How does a binder cover an oily patch while also satisfying the charged and polar groups around it? That is the problem posed by this site on a RelE/ParE family toxin, from a type II toxin-antitoxin system of Actinomycetota, where phenylalanine, methionine and aliphatic side chains lie among glutamates and glutamines. Every complex described here is a computed model, and every binding outcome is a prediction rather than a measurement.

The target sequence is: MTTWSAEFYEDSNGKRPVEAWMQRLGSVEFEAMATAIEEVLQRQGLELAGTAWMKALGEGLFEFRVRHDASTIRALYSDSGASAPTIPAKILLRLFVHFHGQKVILLLHGYDKGRDDSARRQNKEIQEAHKRLRAWRIAKARAAKRKR

The starting binder, a nanobody, is: EVQLVESGGGLVQPGGSLRLSCAASGFTFNDAIVAWFRQAPGKEREGVSGIYTNVGRPYYADSVKGRFTISSDNAKNTVYLQMNSLRPEDTAVYYCARAGGLTFNVFDPDKYDYWGKGTLVTVSS

Predicted structure:
Amino acid sequence: MTTWSAEFYEDSNGKRPVEAWMQRLGSVEFEAMATAIEEVLQRQGLELAGTAWMKALGEGLFEFRVRHDASTIRALYSDSGASAPTIPAKILLRLFVHFHGQKVILLLHGYDKGRDDSARRQNKEIQEAHKRLRAWRIAKARAAKRKR
Amino acid sequence: EVQLVESGGGLVQPGGSLRLSCAASGFTFNDAIVAWFRQAPGKEREGVSGIYTNVGRPYYADSVKGRFTISSDNAKNTVYLQMNSLRPEDTAVYYCARAGGLTFNVFDPDKYDYWGKGTLVTVSS
Repeated sequence: MTTWSAEFYEDSNGKRPVEAWMQRLGSVEFEAMATAIEEVLQRQGLELAGTAWMKALGEGLFEFRVRHDASTIRALYSDSGASAPTIPAKILLRLFVHFHGQKVILLLHGYDKGRDDSARRQNKEIQEAHKRLRAWRIAKARAAKRKR
Repeated sequence: EVQLVESGGGLVQPGGSLRLSCAASGFTFNDAIVAWFRQAPGKEREGVSGIYTNVGRPYYADSVKGRFTISSDNAKNTVYLQMNSLRPEDTAVYYCARAGGLTFNVFDPDKYDYWGKGTLVTVSS
């Protein structure tokens, strides 16, 4: 059983950028991110803040940091203890999230740091995540006013 | 028009095996989650197994781990559920369902937008 529910941010056109980003990942990176979301993020949620898994970025934005392949994550965090055969891989994935509602994790922006780890690129990706969080908050506030 | 057709249900003795098939049409199989749910009389529908067809990532409910194996043949738009070591409590109508994208809540029926009509599995002496 999980205690948090991960949900995709959806833009005004109905597109889900994190879903699309994950669908473009190679299979090793996809398995690492999906396993990290299911076995770590959804199970521990906000309690991850301040650990190696998660850094607070201000304004309710958090950076979830995946540095392990799927078999490593399963060995450390899965109840089954079974592992699939894996090829060792360098994993440096980032997922920008916001916690809200009744244990909901909003998935805002994803980025593969292993392809470009420059500070300038990282700052650009953080700013995109902030932009999406602001857009989401505006849309939510407008929806609440229309229901009054 | 999306259609999902289950087959392979039947009567089997405890300890036996069955293989269920879910044949899909009306969508490409590459980016879907296809899952099996089951419902016994008087019980709520529950998730059994699922697969993300893009990479073949499988999911299993705890009650079936080690006994059931899910797989897909994307060229045939078909998902298979191999059920081994069947028990009387596995008796149910088995439904195939499809979600149109990723979800991290694979056994939540509300994430599924298309459902088959079901195939009955009876495990009894």

Residues are numbered sequentially along each chain, without an antibody numbering scheme. Replacements are always in the binder, and each variant is made from the template, meaning the best design so far.

In the starting binder, D31 of CDR1 grazes target Q23, while A99 and T103 of CDR3 make no lasting contact. Would D31N/A99V/T103N be expected to raise or lower binding?

Raise it, most likely, and this variant becomes the template. N31 hydrogen-bonds to target Q23, as binder Y52 now does, and binder N105 gains a hydrogen bond to target Q42, although binder R57 packs less against target E31. An amide can both donate and accept hydrogen bonds, which may suit a glutamine partner, but the CDR3 replacements could also help indirectly.

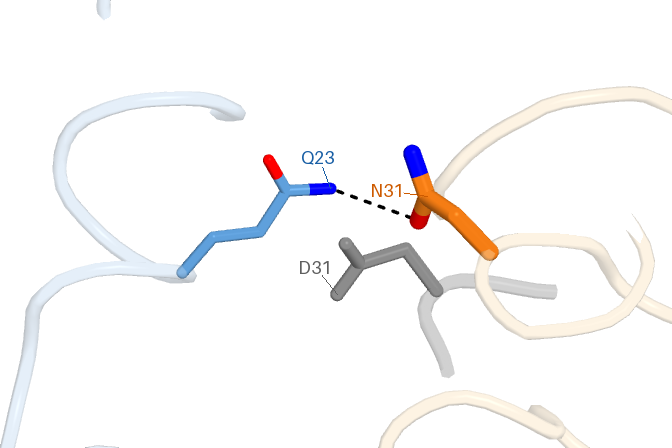
D31N beside target Q23, with the old side chain gray, the new one orange and the target blue. Each close-up shows one of several predicted models, with close polar atoms joined by dashes; a bond that most other predictions lack is treated as absent in the text.

Binder Y52 hydrogen-bonds to target Q23 and rests on F30. Binder F104 sits among target A6, F8, M22, A34, I37, E38 and L107, its backbone bonded to Q42. Is Y52F/F104V worth synthesizing for tighter binding?

No, it is predicted to bind far worse. The model finds no reliable placement, so new contacts cannot be read. Phenylalanine lacks tyrosine's hydroxyl and valine would fill much less of the hydrophobic pocket; either loss could matter.

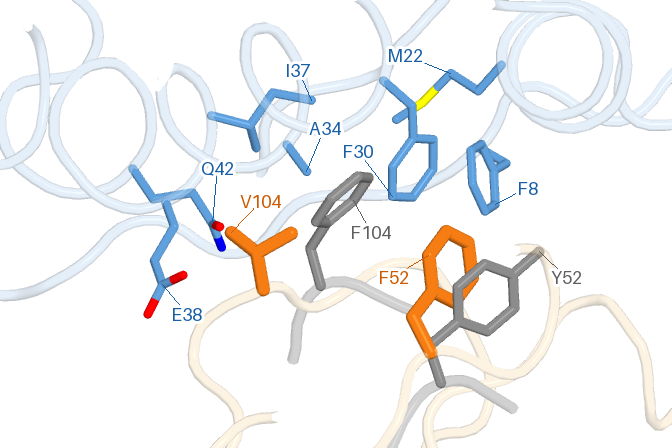
F104V and Y52F with target F8, M22, F30, A34, I37, E38 and Q42.

Next to the pocket, binder N105 hydrogen-bonds to target S5, Q42 and the backbone of A6. Is Y52V/F104N/N105L, which replaces it along with the same two aromatic residues, a poorer binder than the template?

Yes, a far poorer one by prediction, with no trustworthy pose. Putting an amide in an oily pocket and a hydrocarbon among hydrogen-bonding partners plausibly mismatches both places, and the ring at binder position 52 is gone too.

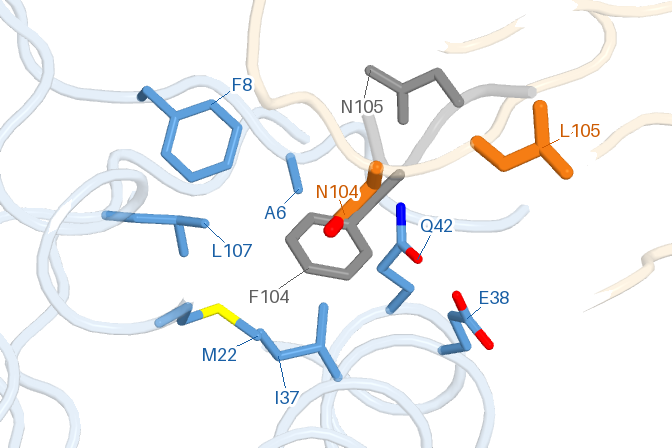
F104N and N105L laid onto the template's pose, near target A6, F8, M22, I37 and Q42.

Binder N31 and Y52 both hydrogen-bond to target Q23, and the tyrosine also leans on target F30. Does N31L/Y52E bind more tightly or more loosely than the template?

Much more loosely, the model predicts, and its position is uncertain. Leucine's side chain cannot hydrogen-bond, and glutamate swaps a ring for a negative charge near an acidic helix. Keeping binder F104 is apparently not enough.

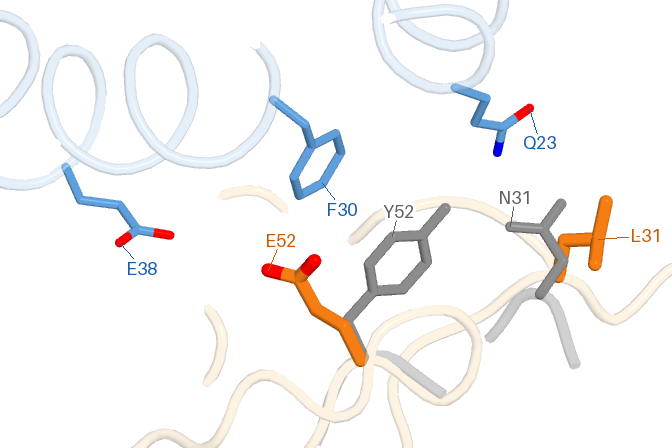
N31L and Y52E laid onto the template's pose, with target Q23, F30 and E38.

Binder L102 nestles against target F8, E19, M22 and F30, sharing partners with binder Y52 and F104. Would Y52I/L102F/F104D be expected to raise or lower binding?

Lower it, most likely by a wide margin. No dependable complex emerges. Burying aspartate among hydrophobic side chains and near target E38 is probably costly, though the three replacements cannot be separated.

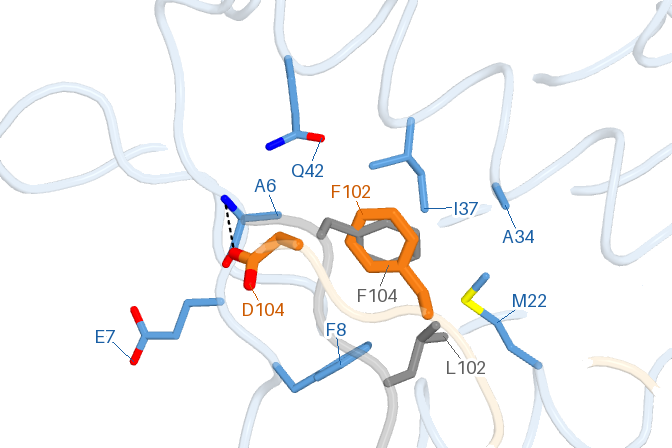
L102F and F104D with target A6, E7, F8, M22, A34, I37 and Q42.

Binder R57, in CDR2, forms salt bridges with target E31 and E38, hydrogen-bonds to T35 and touches A34, while lying near the like charge of target R74. Is R57T/F104S, which also replaces the pocket phenylalanine, worth making?

No, predicted binding is far weaker, and the variant has no settled pose. These short hydroxyl side chains presumably can neither bridge the glutamates nor fill the pocket.

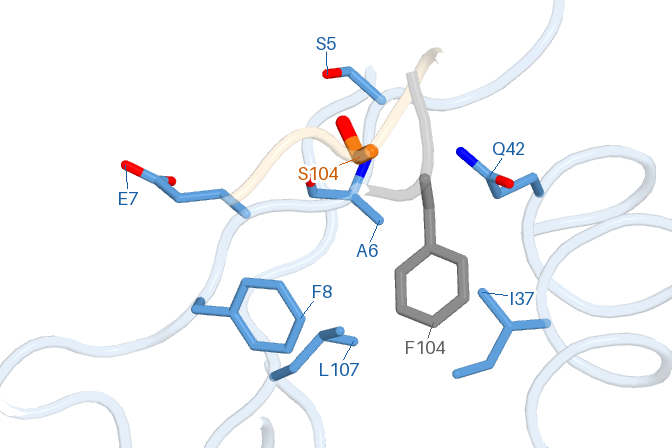
F104S laid onto the template's pose, near target A6, F8, I37, Q42 and L107.

Binder V55 lies against target F30, on the helix whose glutamates pair with binder R57. Is V55Y/R57H a poorer binder than the template?

No, it is predicted to be about equivalent, and the template stays. Y55 contacts target S27 and F30 and hydrogen-bonds to the backbone of M22, Q23 and L25. H57 trades the salt bridges for hydrogen bonds to the same glutamates. Elsewhere, binder D62 and K65 pair with target R43 and E39, while binder Y59 loses its hydrogen bond to target E38 and binder F104 loses some packing. Gains and losses may simply cancel.

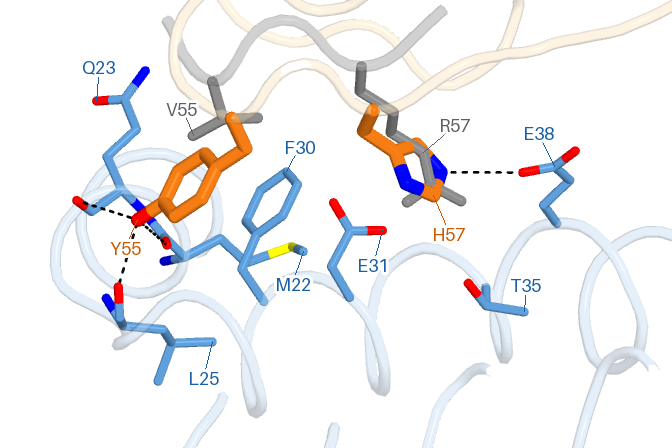
R57H and V55Y with target M22, Q23, L25, F30, E31, T35 and E38.

In CDR2, N54 has no stable partner, while Y59 lies against target E38 and hydrogen-bonds to it. Does N54K/Y59N bind more tightly or more loosely?

More tightly, by prediction, so it becomes the template. N59 keeps the hydrogen bond with a smaller side chain, and K54 only brushes target Q23. The contacts do not clearly explain the gain, though added positive charge may suit this glutamate-rich site.

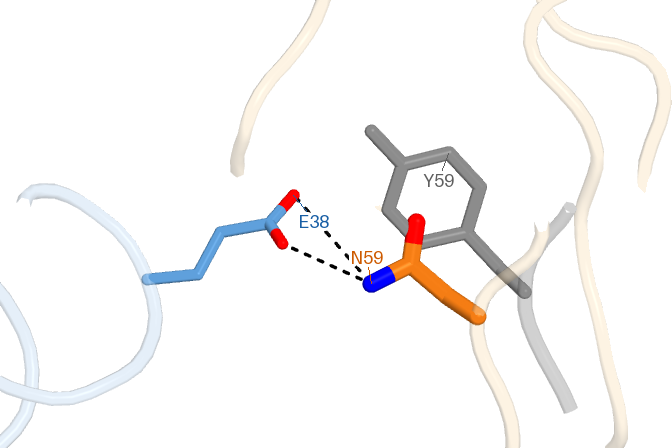
Y59N beside target E38.

In this template, binder N31 only skims target Q23, and binder F104 still fills the pocket. Would N31D/F104L be expected to raise or lower binding?

Lower it, most likely. D31 remains at the fringe. L104 touches target A6, F8 and I37 and keeps the backbone bond to Q42, but no longer reaches M22, A34, E38 or L107. Binder N105 also loses its bond to target S5. This suggests that the pocket needs size and shape as well as hydrophobicity, although restoring the aspartate may contribute.

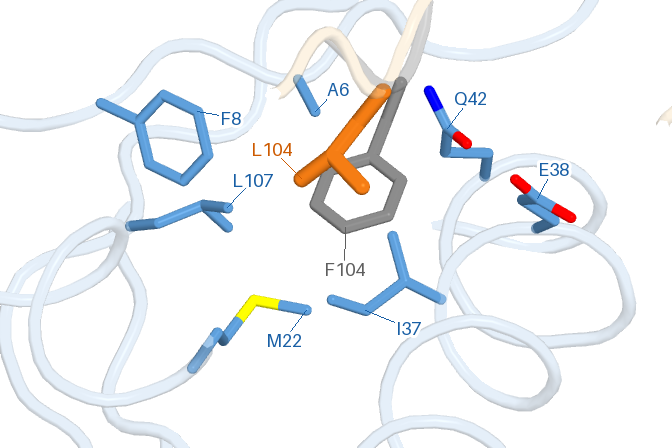
F104L with target A6, F8, M22, I37, E38, Q42 and L107.

Binder K54 and K111 lightly touch target Q23 and S5 respectively, whereas binder L102 is seated against target F8, E19, M22 and F30. Is K54Q/L102W/K111Y worth synthesizing?

No, it is expected to bind far worse. W102 contacts target M22, F30 and A34 but gives up packing with F8 and E19. Y111 hydrogen-bonds to target E7, yet binder Y52 leaves target F30 and binder N105 loses its bond to target S5. Tryptophan may be too bulky for this seat, and removing two positive charges could add to the cost.

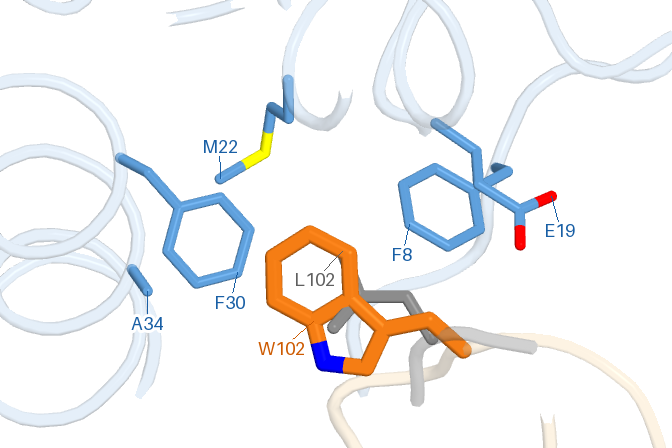
L102W with target F8, E19, M22, F30 and A34.

Binder N59 hydrogen-bonds to target E38, and binder L102 reaches target M22 and F30. Is N59A/L102V, which shortens both, a poorer binder?

Yes, far poorer in the model. A59 has no lasting contact. V102 keeps target F8 and E19 and meets Q23, but falls short of M22 and F30. Binder K54 gains a bond to the backbone of target Q23 as binder Y52 loses its bond to that residue. Together with the tryptophan variant, this hints that leucine's size fits well, though the lost bond to target E38 may matter too.

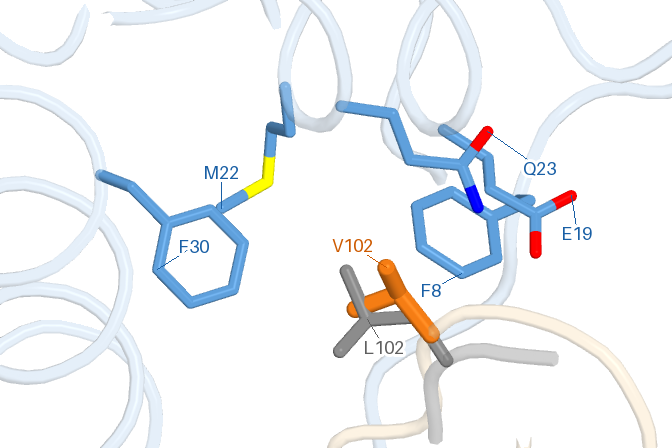
L102V with target F8, E19, M22, Q23 and F30.

Binder V55 touches target F30, binder N59 bonds to target E38, and binder F104 occupies the pocket. Does V55E/N59A/F104L bind more tightly or more loosely?

Far more loosely, according to the prediction, with no credible pose. The earlier F104L variant keeps its pose, so the CDR2 replacements probably add harm, by bringing a carboxylate toward the acidic helix or removing a hydrogen bond to it.

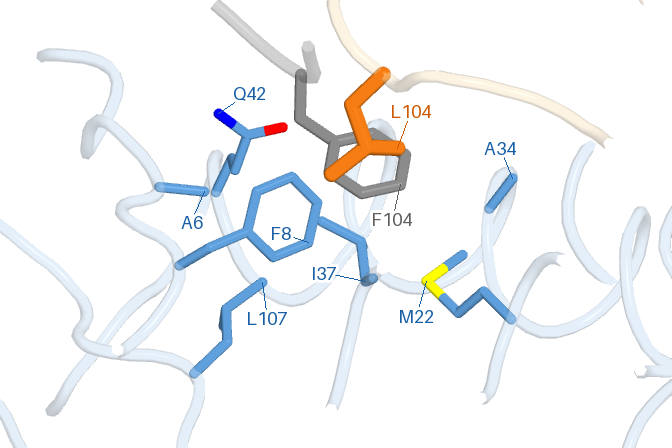
F104L, from V55E/N59A/F104L, with target F8, M22, A34, I37 and L107.

Binder G101 just brushes target E19, while binder R57 spans target E31 and E38 beside the pocket holding binder F104. Would R57Y/G101P/F104L be expected to raise or lower binding?

Lower it, most likely, and severely. The model cannot place it with confidence. Beyond the lost charge and the smaller pocket residue, proline may restrict CDR3 where glycine leaves the backbone free.

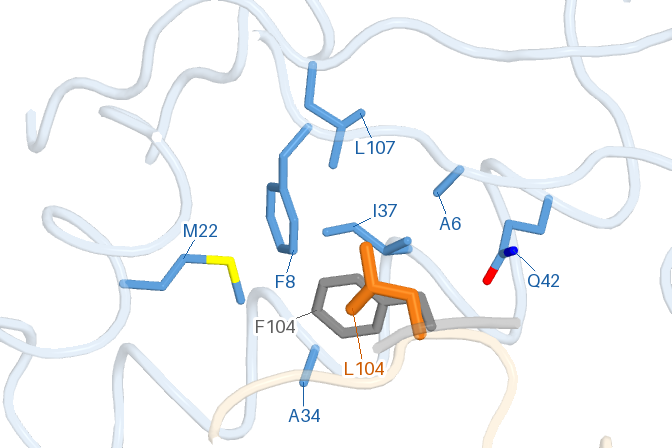
F104L, from R57Y/G101P/F104L, with target F8, M22, A34, I37 and L107.

Binder N59 bonds to target E38, and binder N105 to target S5, Q42 and the A6 backbone. Is N59R/N105W worth making for tighter binding?

No, it is predicted to bind worse. R59 forms a salt bridge with target E38, and W105 lies along target T3, W4 and S5 without the asparagine's hydrogen bonds. A new ion pair and a broad ring seemingly fail to repay the loss of that network.

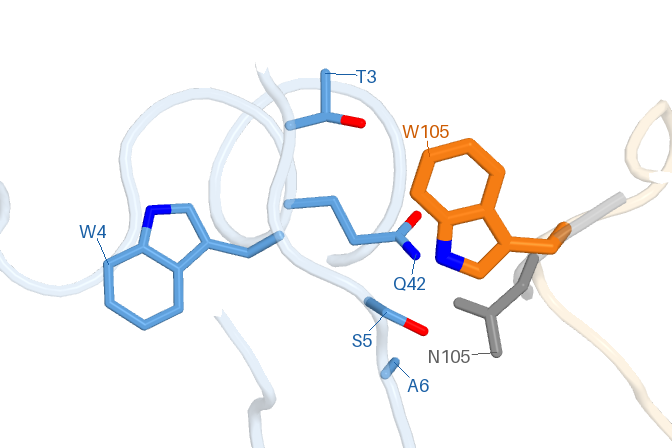
N105W with target T3, W4, S5, A6 and Q42.

I33, in CDR1, makes no persistent contact, and binder V55 rests on target F30. Is I33T/V55T a poorer binder than the template?

No, it is predicted to be a better one, and it becomes the template. T33 still has no steady partner and T55 still meets target F30, so the contacts leave the gain unexplained. Threonine has nearly valine's shape and may preserve the packing while suiting a partly exposed position, but either replacement could be responsible.

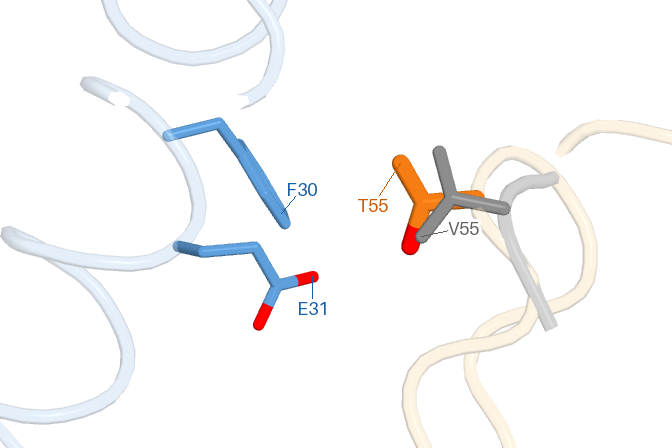
V55T with target F30 and E31.

Binder N105 retains its hydrogen bonds to target S5, A6 and Q42, and binder K111 scarcely reaches target S5. Does N105W/K111Y bind more tightly or more loosely?

Much more loosely, by prediction, and no reliable pose is found. Both variants carrying W105 fare worse, which points to the value of the asparagine's bonds. K111Y also appears in an earlier steep loss, so it may share the blame.

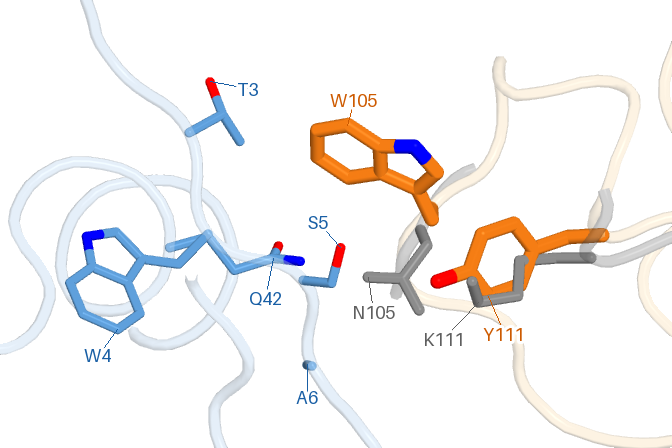
N105W and K111Y with target T3, W4, S5, A6 and Q42.

Binder T55 contacts target F30, binder R57 stretches across target E31, A34, T35 and E38, and binder G101 grazes target E19. Would T55V/R57S/G101N be expected to raise or lower binding?

Lower it, most likely. V55 keeps target F30, but S57 hardly reaches the helix and N101 only skims target R16 and E19. Binder D62 and K65 again pair with target R43 and E39. Unlike histidine, serine makes no bonds to target E31 or E38, a plausible cause, though the other replacements may contribute.

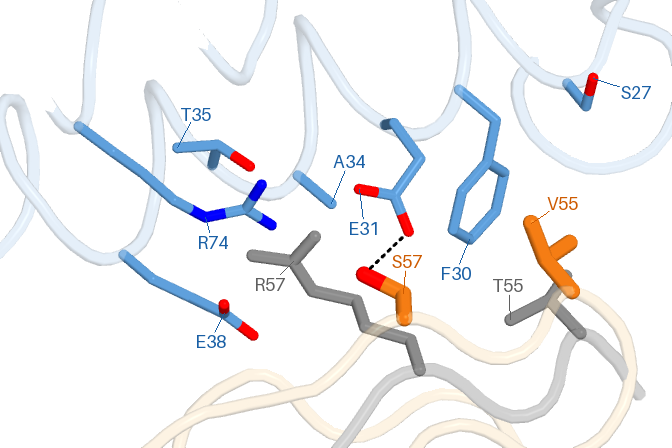
R57S and T55V with target S27, F30, E31, A34, T35, E38 and R74.

With binder T55 against target F30 and binder G101 at the edge of target E19, is T55K/G101D worth synthesizing?

No, it is expected to bind worse, and the template stands. K55 still lies on target F30. D101 gains a salt bridge to target R16 but presses against the like-charged E19. That repulsion, or the loss of glycine's flexibility, may outweigh the new pair; the lysine's share is unknown.

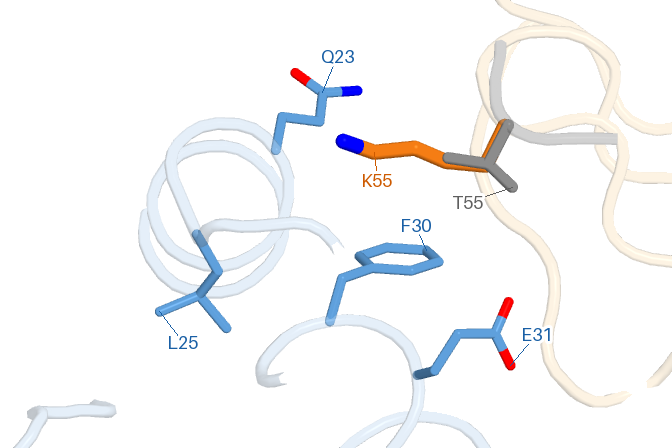
T55K with target Q23, L25, F30 and E31.

The best design overall carries D31N/I33T/N54K/V55T/Y59N/A99V/T103N. It is predicted to bind far better than the starting nanobody, through a confidently modelled interface.

Its sequence is: EVQLVESGGGLVQPGGSLRLSCAASGFTFNNATVAWFRQAPGKEREGVSGIYTKTGRPNYADSVKGRFTISSDNAKNTVYLQMNSLRPEDTAVYYCARVGGLNFNVFDPDKYDYWGKGTLVTVSS

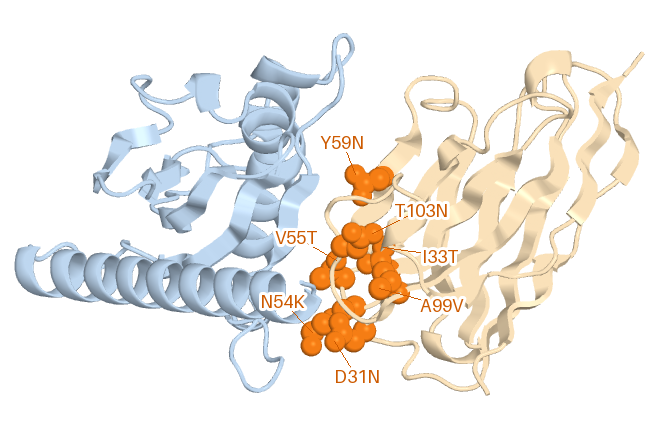
The final complex, with the target pale blue, the binder pale orange and side chains that differ from the start as orange spheres.

Since no replacement is tested alone, this target's preferences are inferred from combinations. The predictions favor a closely fitted hydrophobic center in CDR3: phenylalanine at 104 for the pocket lined by target F8, M22, A34, I37 and L107, and leucine at 102 to span target F8, M22 and F30.

Around that center, they favor hydrogen-bonding side chains on the binder. Asparagine at 105 serves target S5, A6 and Q42, while asparagine at 31 and tyrosine at 52 serve target Q23. Position 57 should engage target E31 and E38, as arginine does and histidine may, with asparagine at 59 alongside. Threonines at 33 and 55 and lysine at 54 accompany gains for less certain reasons.

The predictions disfavor variants with smaller or polar residues at 104, larger or smaller ones at 102, bulky hydrophobic ones at 105, or replacements of binder Y52 or G101. They also give little reason to trade the central packing or its surrounding hydrogen bonds for an extra salt bridge at the rim.